Biochemist: The target is FAD synthase from Methanomicrobia, the enzyme that makes FAD from FMN, and the binder is a nanobody.

Target sequence: MVRVLATGTFELLHPGHLLFLEEAKRLGDELFVIIGRDVNVKKQKRTPIIPEEQRLKMVSALRMVDKAMLGSEKDMYDPLYSIKPDIVAIGYDQDFDEDKLERGLRERGFQSKVIRIKKQNSNAFCKVEEIIRLMSELKLKSGSELESEPGEE

Starting nanobody: QVQLQESGGGLVQAGGSLTLSCAVSGLTSDYYDTGWFRQAPGKEREFVAAINTLNGRTYYTDSVKGRFTISRDNAKNTVFLQMNSLKPEDTAVYYCAADRFVSRGFLMNESEYDYWGQGTQVTVSS

Computed backbone of the complex, before any changes:
């Protein structure tokens, strides 16, 4: 049984998230997903609008996700002792150094391979920040003034 | 440090009822899979019931369906097993188990649970 681990914030699910998780699932038999904690996301980006419980609920309902959990607030490697993944999948745009991550895993006794999933969805919104920006622009416009050209992609 | 502590076991006459409790502490999230297993003398430990604390979904082994109910007190992080219409065949040591994950499927294998209680004896007299 090949265990695959994926991690992320997964705030406001979009097709990019689904593609990533589907490709991660294809790498093995069981897909484990770790959801970033609110406090840790706040330190790295900004306060999440969608709290960790709800992000966990949404991800755990996805058909390709076999098991999900909230991550550790203190030690990012702690959940891995329960998972013991064979593969750690990272997204094409996640800020990880594959070699450094693999070394860190090995130093802690894990034999996991790090695989970057390079497949992208060129026809859909793939970043939460972009979606938020566009929604903010819609609130600044009156009603139904959206042009059809933004929907061509 | 994760700790599971069962209580509520004892001796009961056939047809009677008993409620087992499992106090769960030390988990960093209120969302996890948990369940009950039992082991009769000379037999392998077998699955009884499970609950996913995130979505409330429950699962039961066939021999206890309609008689046993698993539930959780969200406020106290305590898992219960209500056992009605007890039979001598239900005599066993009952173990509470938990995992750090919420799972899409059934957690019927004991190997999928990382944390276990000490067990509580249930004896059903004929």
């Amino acid at each position: 049984m090949v265990r695959v681990l994926a991690t992320g914030t997964f705030e406001l699910l979009h097709p990019g998230h689904l593609l990533f998780l589907e490709e991660a699932k294809r790498l093995g038999d069981e897909l484990f997903v770790i959801i970033g904690r609110d406090v840790n996301v706040k330190k790295q980006k900004r306060t999440p609008i969608i709290p960790e419980e709800q992000r966990l609920k949404m991800v755990s309902a996805l058909r390709m996700v076999d098991k999900a959990m909230l991550g550790s607030e203190k030690d990012m490697y702690d959940p891995l002792y329960s998972i013991k993944p064979d593969i750690v999948a990272i997204g094409y745009d996640q800020d990880f150094d594959e070699d450094k991550l693999e070394r860190g895993l090995r130093e802690r006794g894990f034999q996991s391979k790090v695989i970057r999933i390079k497949k992208q969805n060129s026809n859909a919104f793939c970043k939460v920040e972009e979606i938020i920006r566009l929604m903010s622009e819609l609130k600044l416009k009156s009603g139904s003034e959206l042009e059809s050209e933004p929907g061509e992609e | 440090q994760v700790q599971l502590q069962e209580s509520g076991g004892g001796l009961v006459q056939a047809g009677g009822s008993l409620t087992l409790s499992c106090a769960v502490s030390g988990l960093t999230s209120d969302y996890y899979d948990t369940g009950w297993f039992r082991q009769a003398p000379g037999k392998e430990r077998e699955f009884v019931a499970a609950i996913n604390t995130l979505n409330g979904r429950t699962y039961y082994t066939d021999s206890v369906k309609g008689r046993f109910t698993i539930s959780r007190d969200n406020a106290k992080n305590t898992v219960f097993l209500q056992m009605n219409s007890l039979k001598p065949e239900d005599t066993a040591v009952y173990y509470c188990a938990a995992d750090r994950f919420v799972s899409r499927g059934f957690l019927m294998n004991e190997s999928e649970y990382d944390y276990w209680g000490q067990g509580t004896q249930v004896t059903v007299s004929s």

Where is the site?

Structural biologist: It spans a target helix carrying Glu53, Leu56, Lys57 and Ser60, a loop including Arg63 and Asp66, and strands carrying Arg3, Glu30, Phe32 and Lys67 to Leu70. The nanobody's CDR1 and CDR2 meet the helix, while CDR3 covers the loop and strands. Numbering is sequential along each chain, without an antibody scheme. Every structure and every gain or loss described here is computed, not measured.

Biochemist: The first step is Val102Ala, in CDR3. What happens?

Structural biologist: The variant is expected to be a much weaker binder. Val102 forms a backbone hydrogen bond with target Ala68, but with alanine no reliable pose emerges. Valine's branched side chain may help keep that backbone extended.

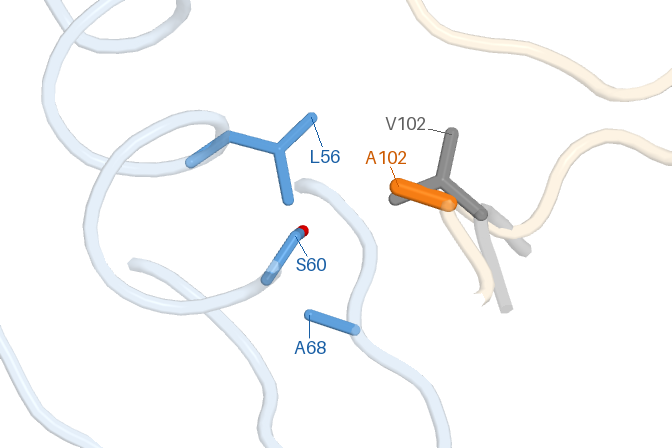
Val102Ala near target Leu56, Ser60 and Ala68, with the old side chain gray, the new one orange and target residues blue. Dashes in these pictures mark polar contacts in a single prediction; the text counts only contacts that most of the models share.

Biochemist: What about Leu107Glu, also in CDR3?

Structural biologist: That is expected to make a stronger binder, and it becomes the parent, the design that later changes build on. Leucine only grazes target Lys67, whereas glutamate forms a salt bridge with it. The binder's Glu112 also gains one with target Arg3. Acidic side chains seem to suit this basic patch.

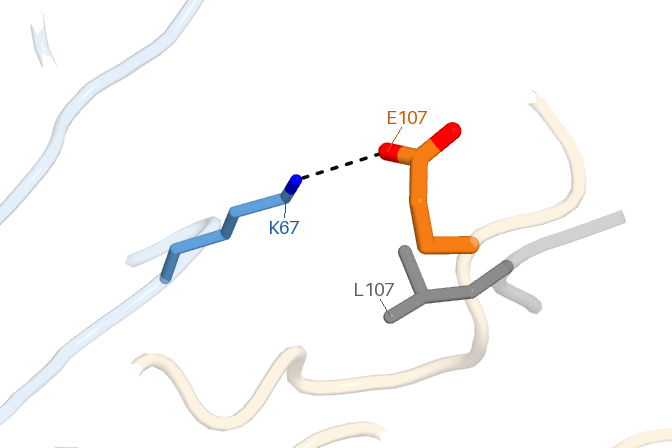
Leu107Glu beside target Lys67.

Biochemist: And Ser103Tyr, in the same loop?

Structural biologist: A much weaker binder is expected. Serine lightly touches target Asp66 and Lys67, and tyrosine leaves the model without a convincing pose. There may be too little room for a ring.

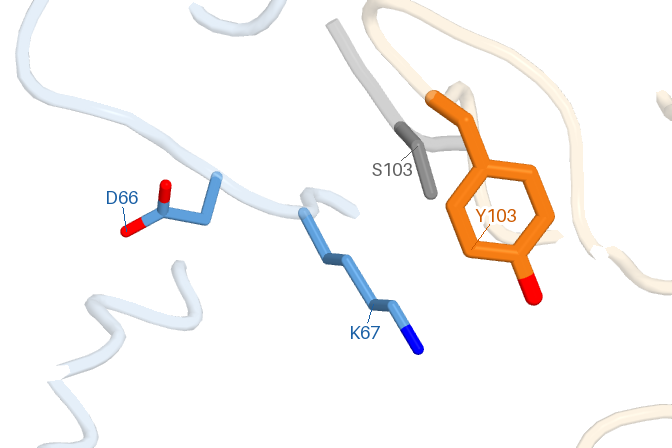
Ser103Tyr with target Asp66 and Lys67.

Biochemist: How does Tyr31Ile/Phe101Asp fare?

Structural biologist: It is expected to be a far weaker binder. In the parent, CDR1's Tyr31 rests on target Leu56 and Lys57, and CDR3's Phe101 lies against target Phe32, Lys67, Ala68, Met69 and Ile83. The variant has no dependable pose. A charge on that largely nonpolar surface could be costly, but either change might be responsible.

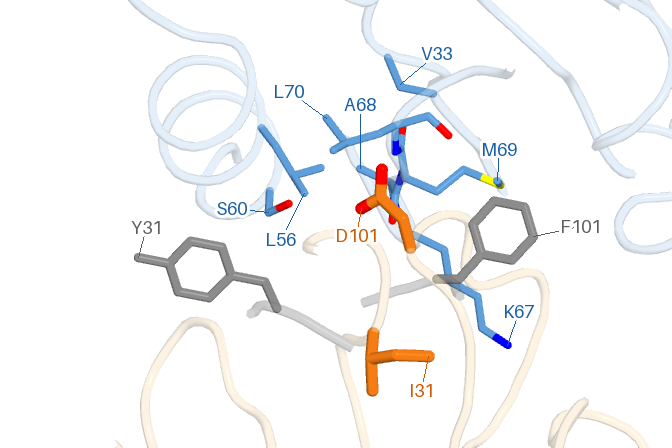
Tyr31Ile/Phe101Asp laid onto the parent's pose, with target Leu56, Ser60 and Lys67 to Leu70.

Biochemist: What comes of Leu54Phe/Glu112Met?

Structural biologist: The pair is expected to give a much weaker binder. In CDR2, phenylalanine keeps leucine's contact with target Lys57 but trades Ser60 for Ala61. Methionine packs against target Phe32 and Lys67, giving up Glu112's salt bridges to Arg3 and Lys67. The binder's Val102 gains helix contacts, while its Ser29 leaves target Leu70. The lost charge pairs are a plausible cause, though not an isolated one.

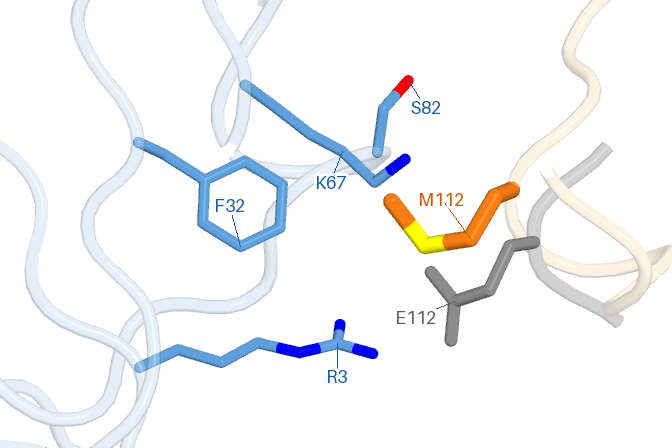
Glu112Met among target Arg3, Phe32, Lys67 and Ser82.

Biochemist: And Ser29Asp/Tyr31Arg, both in CDR1?

Structural biologist: We expect a much weaker binder, with no trustworthy pose. Ser29 hydrogen-bonds to target Glu53 and touches Leu70 in the parent. Aspartate could repel that glutamate, and arginine would replace Tyr31's ring with a positive charge near target Lys57.

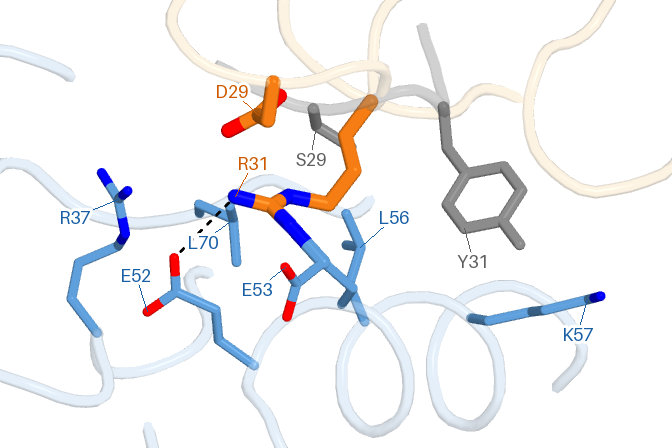
Ser29Asp/Tyr31Arg near target Glu53, Leu56, Lys57 and Leu70.

Biochemist: What does Thr28Ile/Glu107Leu do?

Structural biologist: It is expected to produce a weaker binder. Isoleucine in CDR1, like threonine, only brushes the target around Glu53 and Leu70. Restoring Leu107 removes the salt bridge to target Lys67, and both of Glu112's bridges go too. Since this undoes the earlier gain, position 107 is the likelier cause.

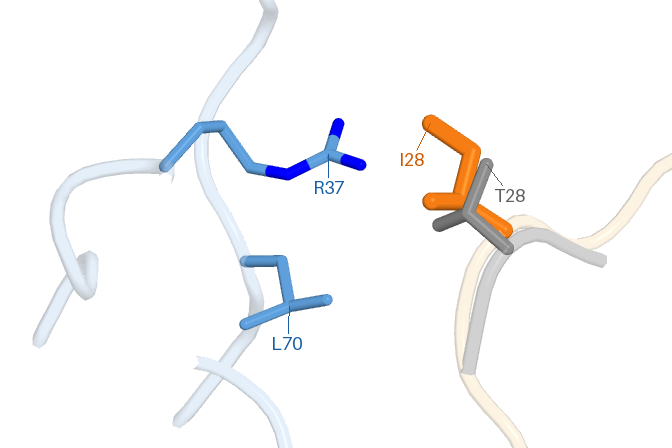
Thr28Ile beside target Arg37 and Leu70.

Biochemist: How about Asn109Arg/Asp114Ala, in CDR3?

Structural biologist: This is expected to be a stronger binder, and both changes carry forward. Asn109 has no lasting contact, but arginine reaches target Glu30 for a salt bridge, despite lying near the positive Arg3 and Lys67. The binder's Glu107 also settles against Lys67. Alanine gives up Asp114's hydrogen bond to target Ser82, and the binder's Arg100 loses its own. The new bridge may outweigh those losses.

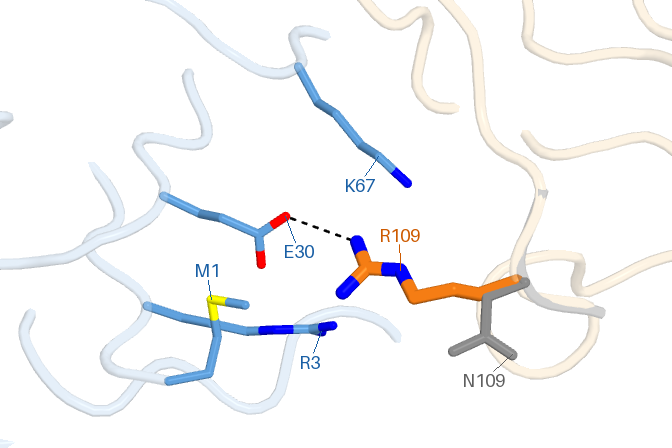
Asn109Arg with target Met1, Arg3, Glu30 and Lys67.

Biochemist: What if the next change is Arg109Thr?

Structural biologist: Then a weaker binder is expected. Threonine makes no stable contact, so the bridge to target Glu30 disappears. Target Lys67 also loses its salt bridge with the binder's Asp33 and its packing with Glu107. This single change suggests that arginine's reach and charge matter here.

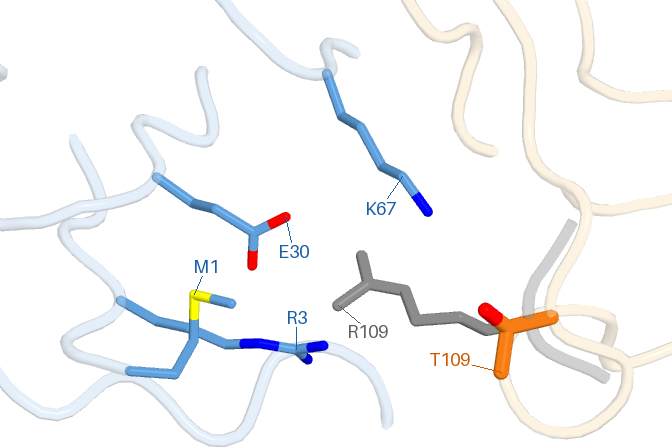
Arg109Thr with target Met1, Arg3, Glu30 and Lys67.

Biochemist: And Arg100Asp/Glu112Ser, both in CDR3?

Structural biologist: That variant is expected to be a weaker binder. Aspartate still lies against target Met69 but cannot keep Arg100's salt bridge to Asp78. Serine loses Glu112's bridge to target Arg3 and only skims Lys67. The binder's Thr28 gains packing on target Leu70, apparently too little to compensate.

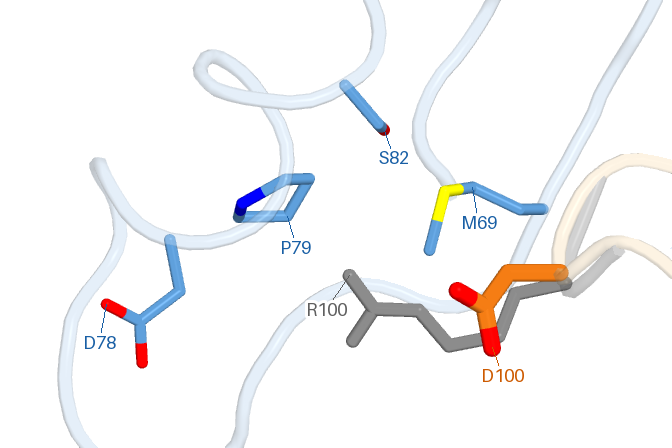
Arg100Asp near target Met69, Asp78, Pro79 and Ser82.

Biochemist: Where does Asp30Lys/Val102Trp leave things?

Structural biologist: With what is expected to be a much weaker binder. CDR1's position 30 scarcely meets target Glu53 with either charge. Tryptophan keeps the backbone bond to target Ala68 and adds packing on Ser60, but its neighbors rearrange. The binder's Leu54 loses Ser60, Phe101 loses Ala68, and Arg104 swaps a hydrogen bond from the target's Arg63 backbone to Ser60's. Crowding is possible, though the contacts don't clearly explain so large a drop.

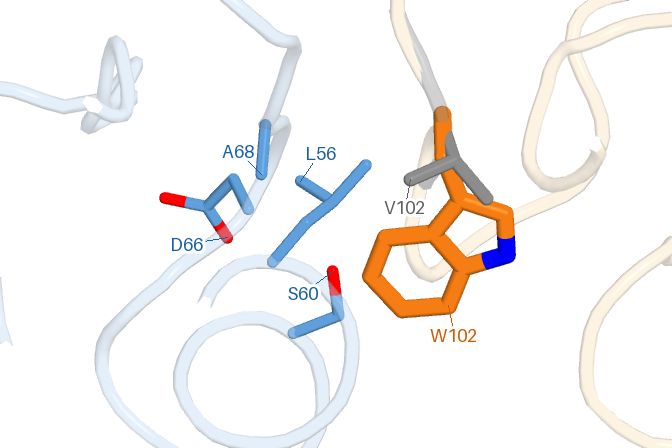
Val102Trp among target Leu56, Ser60, Asp66 and Ala68.

Biochemist: What of Tyr31Arg/Arg100Ile?

Structural biologist: A far weaker binder is expected, and the model cannot place it with confidence. The changes remove Tyr31's ring from target Leu56 and Lys57, and Arg100's charge from Asp78. Every variant lacking Tyr31 has lost its pose, although each carries a second change.

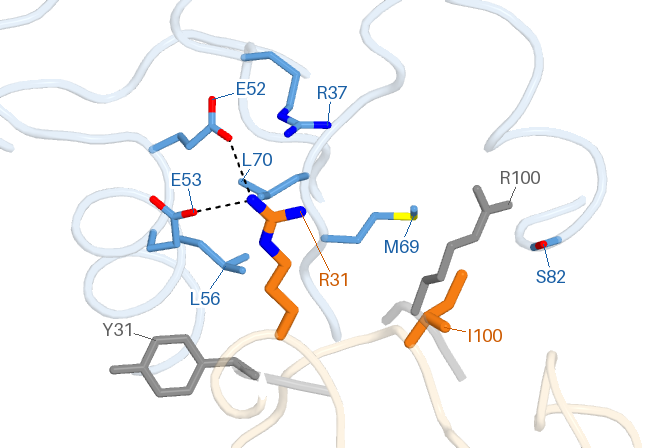
Tyr31Arg/Arg100Ile near target Glu53, Leu56, Met69 and Ser82.

Biochemist: And Leu54Asp alone?

Structural biologist: It is expected to be a much weaker binder, with no settled pose. An acid near target Lys57 might look attractive, but leucine packs against that residue and Ser60. The spot probably calls for nonpolar contact, perhaps with the lysine's hydrocarbon stem.

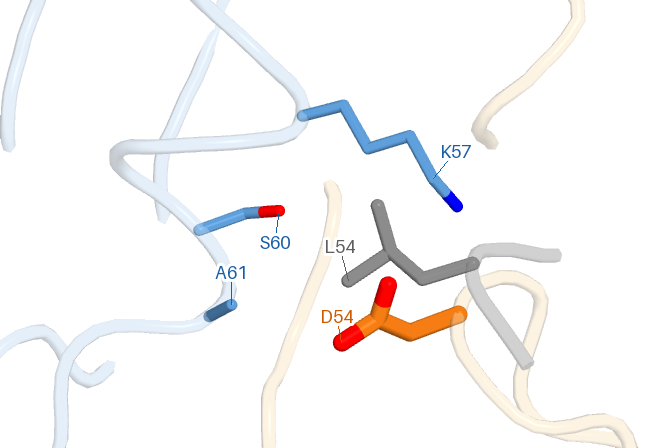
Leu54Asp beside target Lys57, Ser60 and Ala61.

Biochemist: How does Thr28Met/Leu54Trp compare with the parent?

Structural biologist: It is expected to be the weaker binder. Methionine keeps only a faint contact with target Glu53, losing threonine's light touches on Arg37 and Leu70. Tryptophan, like phenylalanine earlier, meets target Lys57 and Ala61 and leaves Ser60. Leucine's shape may fit the helix better, though neither ring is tested alone.

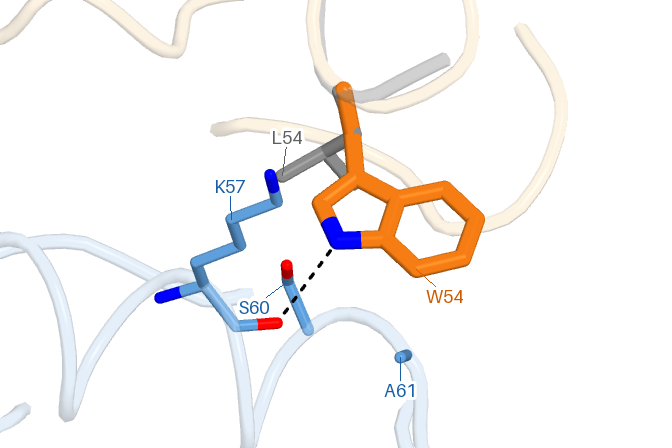
Leu54Trp beside target Lys57, Ser60 and Ala61.

Biochemist: What happens with Phe101Glu?

Structural biologist: We expect a much weaker binder, again without a reliable pose. Glutamate replaces a ring lying among target Phe32, Ala68, Met69 and Ile83. Together with the aspartate variant, this suggests that the patch tolerates negative charge poorly, even with target Lys67 nearby.

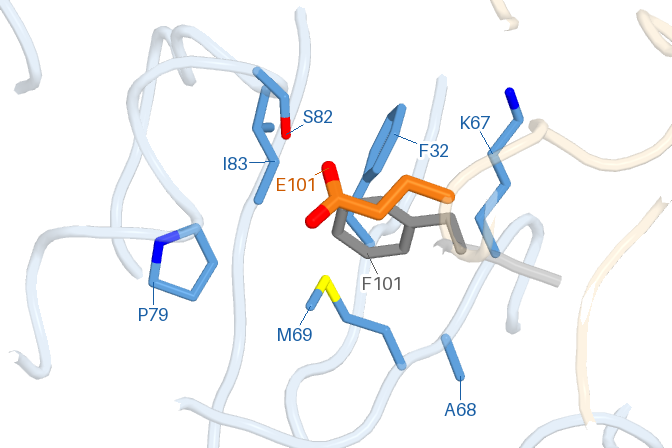
Phe101Glu laid onto the parent's pose, with target Phe32, Lys67, Ala68, Met69 and Ile83.

Biochemist: And Leu54Phe/Arg104Ile?

Structural biologist: That is expected to be a far weaker binder, with no credible pose. In the parent, CDR3's Arg104 hydrogen-bonds to the backbone of target Leu62, Arg63 and Val65, and pairs with Asp66 through both a salt bridge and a backbone bond. Isoleucine cannot supply those polar side-chain contacts. Leucine's fit against target Lys57 and Ser60 also changes, so the blame cannot be divided.

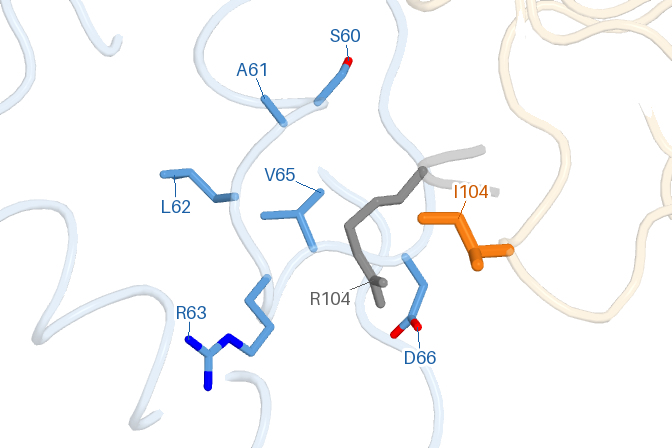
Arg104Ile laid onto the parent's pose, with target Leu62, Arg63, Val65 and Asp66.

Biochemist: What about Thr28Ile/Phe101Ala?

Structural biologist: The result is expected to be a stronger binder, and both changes are kept. Isoleucine now packs against target Leu70, which threonine only grazed. Alanine retains just target Phe32 from phenylalanine's many contacts, and the binder's Arg100 loses its bridge to Asp78. The contacts don't fully explain the gain, and neither change can take sole credit. Still, the ring is dispensable here, so the acids at 101 probably suffered from their charge.

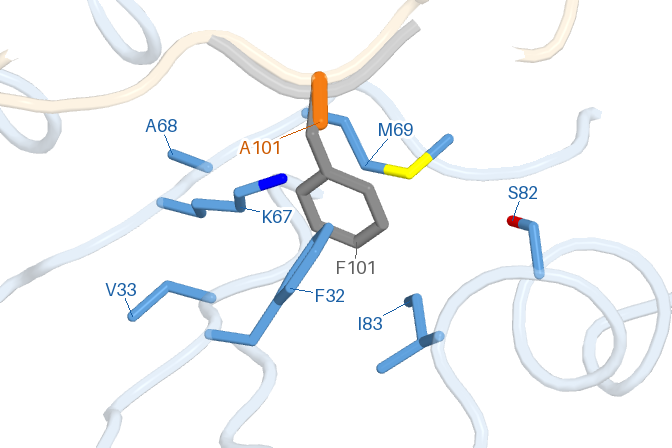
Phe101Ala among target Phe32, Lys67, Ala68, Met69 and Ile83.

Biochemist: Which design is best overall?

Structural biologist: That one, carrying Thr28Ile/Phe101Ala/Leu107Glu/Asn109Arg/Asp114Ala. It has a confidently modelled interface and is expected to be a much stronger binder than the start.

Final nanobody: QVQLQESGGGLVQAGGSLTLSCAVSGLISDYYDTGWFRQAPGKEREFVAAINTLNGRTYYTDSVKGRFTISRDNAKNTVFLQMNSLKPEDTAVYYCAADRAVSRGFEMRESEYAYWGQGTQVTVSS

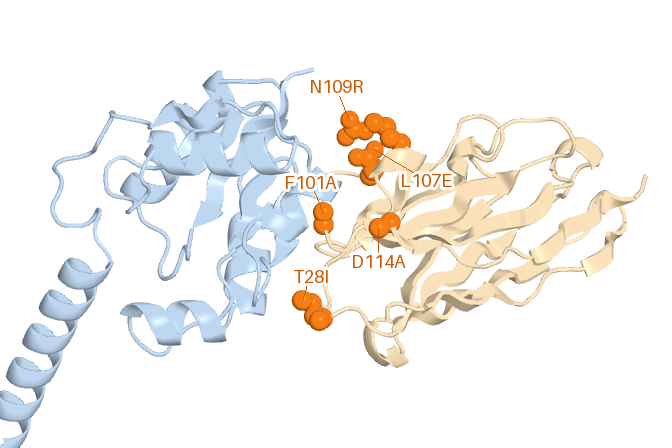
The final complex, with the target pale blue, the binder pale orange and side chains that differ from the start as orange spheres.

Biochemist: So what does this target want from a binder?

Structural biologist: The predictions favor matched charges on the strands: binder Glu107, Glu112 and Asp33 facing target Lys67 or Arg3, and Arg109 reaching target Glu30. They favor keeping Val102 paired with the target's Ala68 backbone, a small residue at 103, and Arg104 against the target's Arg63 to Asp66 loop. On the helix they favor the binder's Leu54, Tyr31 and hydrogen-bonding Ser29, with Ile28 on nearby target Leu70. Position 101 appears to need a nonpolar side chain, and a small one can serve.

They disfavor acids at binder positions 54 and 101, alanine at 102, tyrosine at 103, and removing the charges at 107 or 109. Large rings at 54 or 102 and replacements of Ser29, Tyr31, Arg100, Arg104 or Glu112 also look unfavorable, though that evidence comes only from paired changes.